# Minibinder variants against a SpoU-type methyltransferase

The target was a bacterial tRNA/rRNA methyltransferase SpoU type domain-containing protein.

Target sequence: MLKLNARQLRTTEPDREVVKGIKKNPIYIILDNVLDTYNVGAIFRLCDAAAARKIYLCGATETPPNPKIKKASVSTWKWVDWEYAETAVSAIARLKAQNSQLKTDSPQAEKFKIVAVEQGKGSIDIKNFKPTYPLALVVGNETYGVSQEVLKIVDEIVELPMFGVNKSLNCMVACGIVLYKILELKN

Starting binder sequence: QRLEPDVELYQYYDDDDDDDGNGTVYLLKFPALGVAARVHGKASREELRRIADLARRLVARDPRIRLVEVRLVKRKVRLILEGGEIREMPLQ

Folding the sequences together gives this model.
């Protein structure tokens, strides 16, 4: 597998056959009205690094092509699978529908787990989180967090404990921490 | 807020939106169709209604369309289809 650094990706795209050969983890990312193009691009870069299967860009979330997303993602938006959804709720519904049809032949069909990354009532500390697959992480708006309509339908809400004065963490940073904890636990 | 009974209207500003020069963005949601239109640039409610009509016509012709992006200053329309396919056309 050919790995490229940021400088190389500004001027070179990876071989399509190499991209197709990457074994994807059964992990999806849902961006619920993430407005800052830096955060969107950084999450594309995280999804490439983690070999996540697809990103859903929902609602007001900015979409590629966009020069600021290209810069922040180091062009990874070109080979990381993504699609737009009018709402995060509709993205979740599509994932559940796709998974249900793919899993009907399994004697113990795995349920699609929908996990919000958020602080608040009903959340669990990440150290107690036990991921199952396939799994979708919902990352919320920089100001308002994950929308209430999504929080009503997720299976779990995972929070990162905050030990300092600041009670909040950038959504891209939180996504990365949770994503790599999940990958660590997978094996 | 609603632009029309079947179209929700949201407005926000993107300080980094240098394509249109003012940062104004509108998001039109079409819940019955499951699609959206994003409009970059300042627009009257009448112009937003004309864009909503355009979006409906485009989606009727190609139901794979998920997002209709309109850039008013550049007079461009970008269509984001399922699977991330992108098409472009001029704004009339």

All structures and outcomes here were predicted computationally, and none was tested by experiment.

Variant 1. Binder leucine 67, which lay in strand 4 against target Tyr84, was mutated to phenylalanine. The variant ranked worse than the starting design, which remained the baseline. No reliable binding pose emerged, so crowding of the tyrosine by the larger ring was only a possible cause.

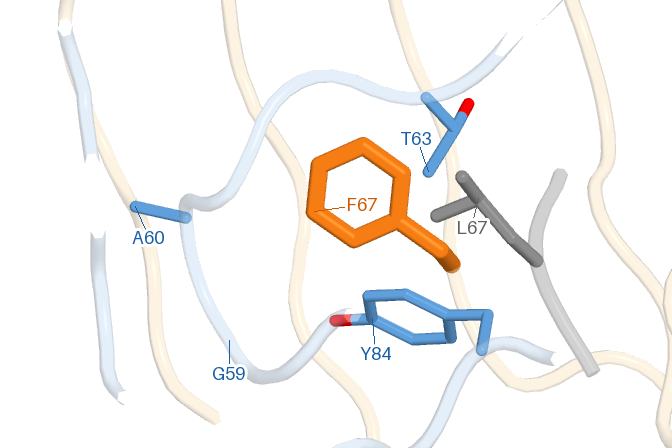
Leucine 67 to phenylalanine, with the old side chain gray, the new one orange, and target Gly59, Ala60, Thr63 and Tyr84 blue. Here and below, any dashes link polar atoms that lie close in one sampled model; a bond that most other predictions lack is treated as absent in the text.

Variant 2. In binder strand 2, leucine 27, which rested on target Gly59 and Ala60, was changed to proline. This was expected to be a far weaker binder, and it could not be placed on the target with confidence. Proline lacks the backbone NH used in strand pairing and probably disturbed the sheet.

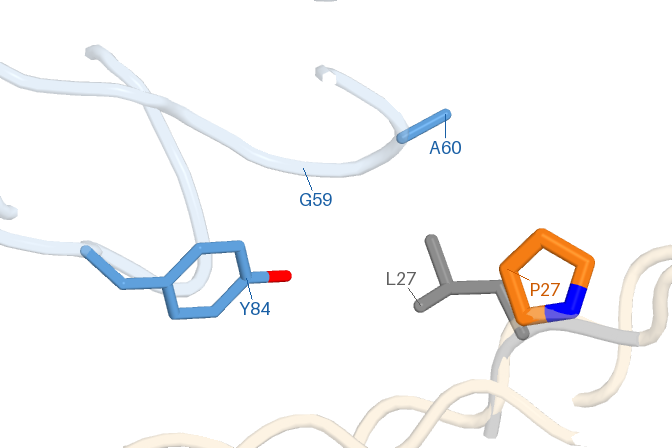
Leucine 27 to proline, overlaid on the baseline pose beside target Gly59, Ala60 and Tyr84.

Variant 3. Alanine 36 to leucine enlarged a residue in binder strand 3 that touched target Tyr84. The result ranked far worse. Its pose was uncertain, but the space beside the tyrosine may have admitted only a small side chain.

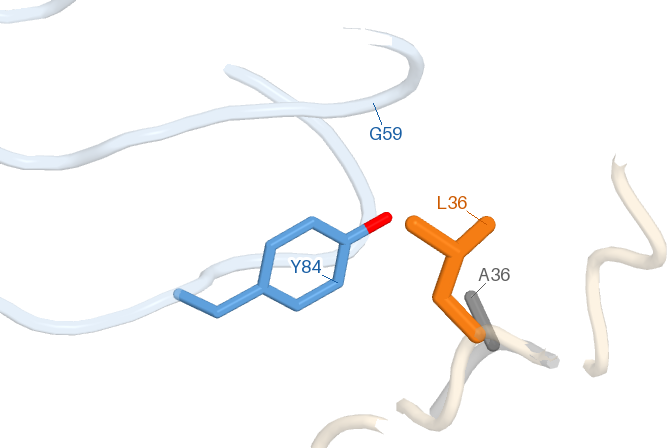
Alanine 36 to leucine, overlaid on the baseline pose beside target Gly59 and Tyr84.

Variant 4. Aspartate 14, in a binder loop close to the likewise negative target Glu62, was mutated to glutamine. The variant ranked far better and became the baseline. Gln14 formed a hydrogen bond to the backbone of target Leu35, so the neutral amide probably both relieved repulsion and anchored the loop.

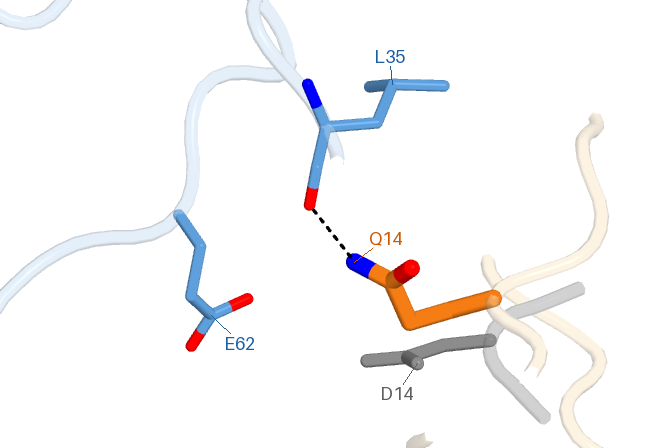
Aspartate 14 to glutamine, with target Leu35 and Glu62.

Variant 5. Histidine 40 to tyrosine altered a position in binder strand 3 that only grazed target Glu62. A much weaker binder was predicted, and the baseline stood. Tyr40 hydrogen-bonded to that glutamate, while binder Arg38 stopped packing against it. In this setting, the rearrangement may have cost more than the bond supplied.

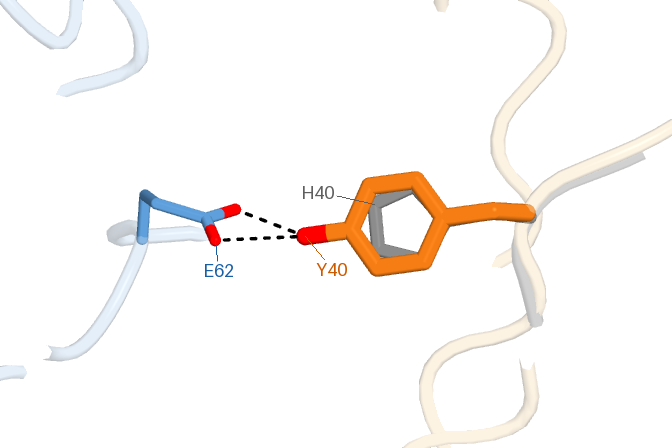
Histidine 40 to tyrosine, with target Glu62.

Variant 6. Glutamate 69 in binder strand 4, another acid near target Glu62, was changed to glutamine. This variant was expected to be a stronger binder and was carried forward. Gln69 hydrogen-bonded to target Thr63, while binder Arg38 lost its bonds to target Thr61 and Thr63. Binder Tyr12 gained contact with target Asn33, and binder Gln14 settled against target Leu35. Removing a repelling charge was again the likely benefit.

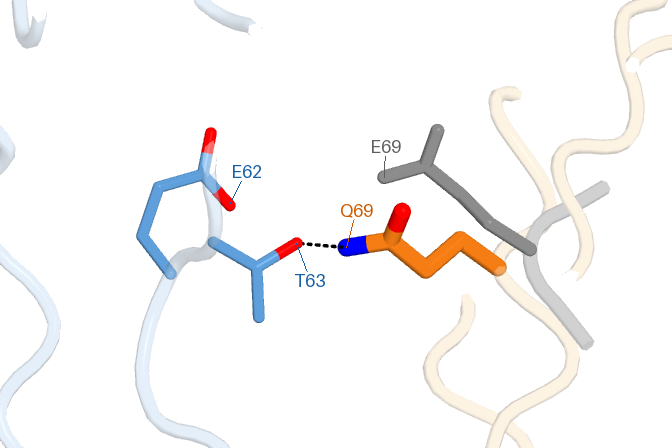
Glutamate 69 to glutamine, with target Glu62 and Thr63.

Variant 7. Three binder mutations were combined: aspartate 18 to proline, histidine 40 to tyrosine and arginine 78 to threonine. Loop residue Asp18 had brushed target Lys68, His40 had no consistent partner, and Arg78 in strand 5 had lain against target Pro65 and bonded to its backbone. The combination ranked better and became the baseline. Pro18 lightly touched target Glu62 and Asn66, Tyr40 bonded to target Glu62, and Thr78 kept the packing on target Pro65. Binder Gln14 and Asp16 gained hydrogen bonds to target Glu62 and Asn66, respectively, although the contacts just gained with target Asn33 and Leu35 disappeared. Proline may have steadied the loop, but no single mutation could be credited, and Tyr40 alone had fared badly on an earlier baseline.

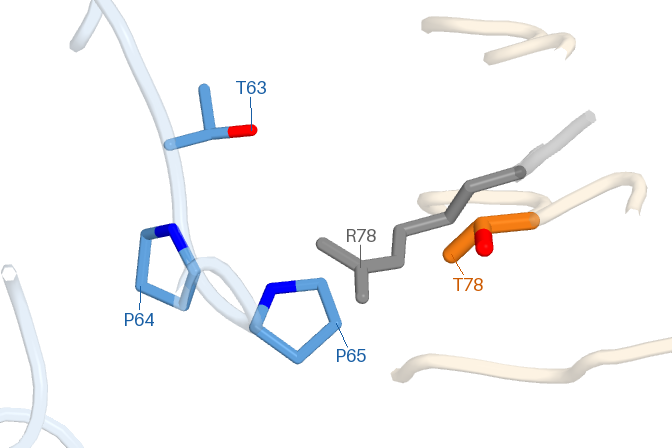
Arginine 78 to threonine, with target Thr63, Pro64 and Pro65.

Variant 8. The binder received glutamine 14 to arginine, lysine 29 to valine and arginine 71 to histidine. Gln14 had hydrogen-bonded to target Leu35 and Glu62, Lys29 in strand 2 had leaned on target Glu86, and Arg71 in strand 4 had made no lasting target contact. The variant ranked about level with the baseline and was not kept. Arg14 retained the bond to target Leu35 and, like binder Arg38, formed a salt bridge with target Glu62. Val29 still met target Glu86, and His71 remained unengaged. The added charge pairs apparently brought no net benefit in this combination.

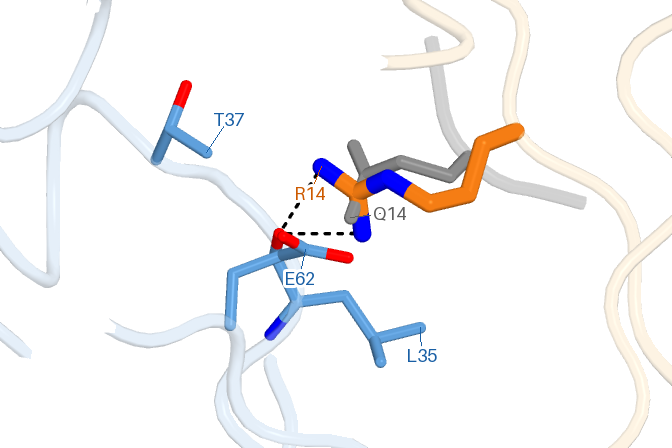
Glutamine 14 to arginine, with target Leu35, Thr37 and Glu62.

Variant 9. Leucine 67 to proline, glutamine 69 to asparagine and glycine 83 to asparagine were made together in the binder. Leu67 had contacted target Tyr84, Gln69 had bonded to target Thr63, and loop residue Gly83 had skimmed target Trp82 and Glu83. The variant ranked far worse and gave no dependable pose. Proline within strand 4 was a plausible cause, though its effect was not isolated.

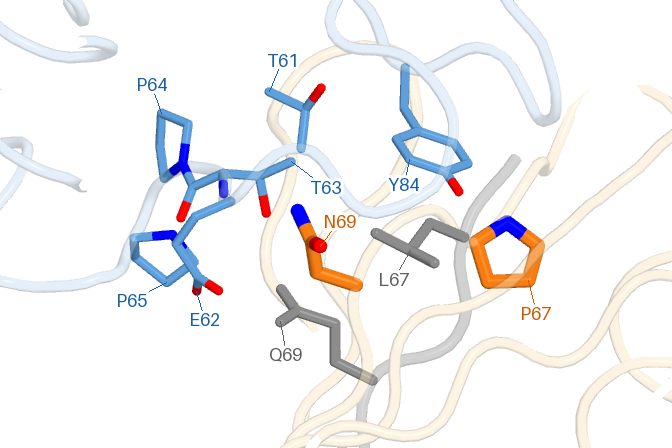
Glutamine 69 to asparagine and leucine 67 to proline, overlaid on the baseline pose beside target Thr61 through Pro65 and Tyr84.

Variant 10. Glycine 34 in binder strand 3, just within reach of target Glu86, was mutated to tyrosine. The prediction was for a far weaker binder, whose position on the target was unresolved. The ring may not have fitted, or the fold may have needed glycine's backbone freedom.

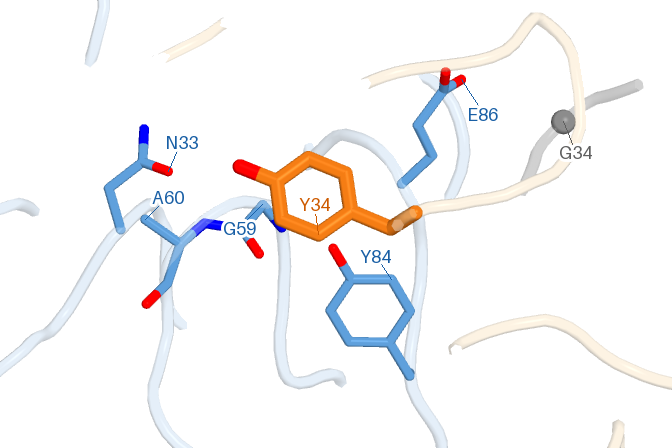
Glycine 34 to tyrosine, overlaid on the baseline pose beside target Asn33, Gly59, Ala60, Tyr84 and Glu86.

Variant 11. Binder strands 1 and 2 received tyrosine 12 to valine, leucine 27 to phenylalanine and lysine 29 to glycine. Tyr12 had covered target Leu35 and Ala60, Leu27 had met target Gly59 and Ala60, and Lys29 had touched target Glu86. This set ranked far worse. Phe27 kept the leucine's partners, but Val12 lost steady contact and Gly29 scarcely reached the target. Binder Gln14 and Asp16 also lost hydrogen bonds, although binder Arg38 gained contacts. Shortening two packing side chains may have loosened the interface, but a cost from Phe27 could not be excluded.

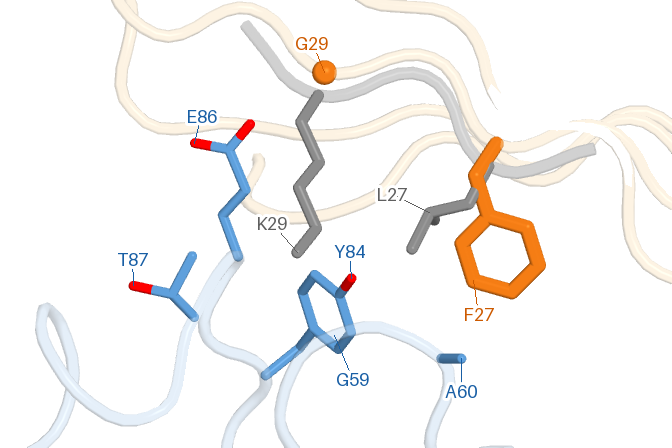
Leucine 27 to phenylalanine and lysine 29 to glycine, with target Gly59, Ala60, Tyr84, Glu86 and Thr87.

Variant 12. Glutamine 14 to arginine was made alone, replacing the binder residue that bonded to target Leu35 and Glu62. It ranked worse than the baseline. Arg14 kept the first bond and formed a salt bridge with the glutamate, but binder Tyr12 came away from target Leu35, and binder Asp16 lost its bond to the backbone of target Thr37. The longer side chain probably unsettled its neighbors despite its complementary charge.

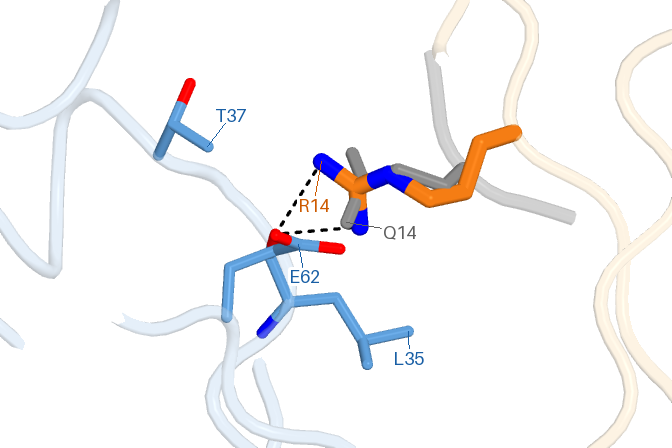
Glutamine 14 to arginine, beside target Leu35, Thr37 and Glu62.

Variant 13. This binder combined proline 18 to aspartate, lysine 29 to valine and phenylalanine 30 to leucine. Pro18 had grazed target Glu62 and Asn66, while Lys29 and the backbone of Phe30, both in strand 2, had engaged target Glu86. It was expected to be a much weaker binder. Val29 preserved the packing, but Asp18 and Leu30 had no stable target contacts, and binder Asp16 lost its hydrogen bonds to target Thr37. A looser loop or a shifted strand could have been responsible.

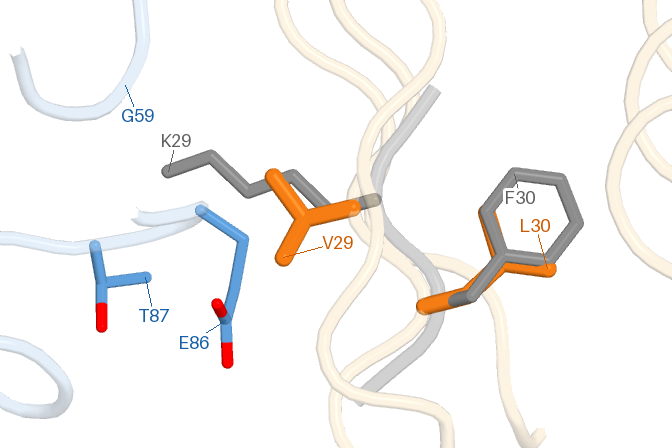
Lysine 29 to valine and phenylalanine 30 to leucine, with target Gly59, Glu86 and Thr87.

Variant 14. The binder mutations were phenylalanine 30 to serine, glycine 34 to alanine and leucine 67 to phenylalanine. Phe30 had bonded through its backbone to target Glu86, Gly34 had brushed the same residue, and Leu67 had rested on target Tyr84. Together they ranked far worse, leaving no trustworthy pose to inspect. Phe67 had already been unfavorable alone, and losing the Phe30 ring may also have destabilized the fold.

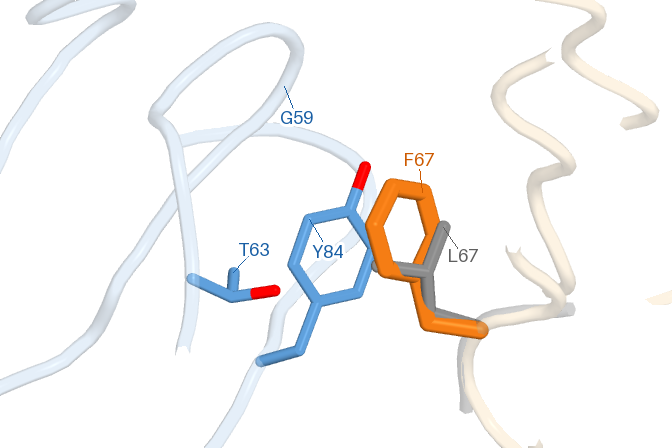
Leucine 67 to phenylalanine, with target Gly59, Thr63 and Tyr84.

Variant 15. Binder glutamine 14, the hydrogen-bonding partner of target Leu35 and Glu62, was returned to aspartate. A far weaker binder was expected. Asp14 lost both bonds and put a negative charge back beside the glutamate, while binder Tyr12 and Asp16 lost contacts with target Leu35 and Thr37, respectively. This supported the repulsion inferred from variant 4.

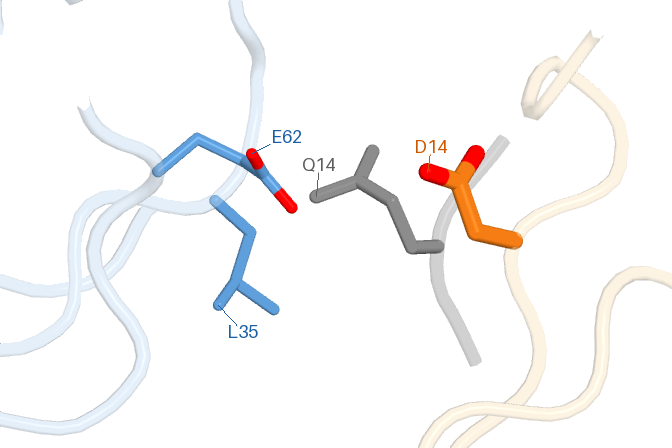
Glutamine 14 to aspartate, with target Leu35 and Glu62.

The best design overall was variant 7, which ranked far better than the start and had a confidently predicted interface. Its mutated residues were Gln14, Pro18, Tyr40, Gln69 and Thr78.

Final binder sequence: QRLEPDVELYQYYQDDDPDDGNGTVYLLKFPALGVAARVYGKASREELRRIADLARRLVARDPRIRLVQVRLVKRKVTLILEGGEIREMPLQ

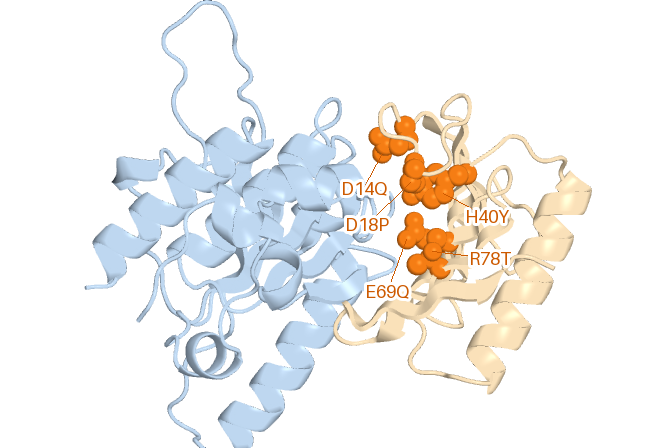
The final complex, with the target pale blue, the binder pale orange and side chains that differ from the start as orange spheres.

The predictions most clearly favored neutral, hydrogen-bonding glutamines at binder positions 14 and 69, near target Glu62. Binder Asp16 added polar contacts with target Thr37, Asn66 and Lys68, as binder Arg38 did with target Ala60, Thr61 and Thr63, though neither was varied. Binder Pro18, Tyr40 and Thr78 were supported only as a set.

The favored packing placed binder Tyr12 and Leu27 over target Ala60, and a small Ala36 and an aliphatic Leu67 from the binder against target Tyr84. Binder Lys29 and Phe30 met target Glu86, while the binder's unvaried Ile80 and Ile86 offered hydrophobic surface to target Trp82. The predictions argued against acids at binder positions 14 and 69, arginine alone at 14, added bulk at 34, 36 or 67, and proline within the contacting strands.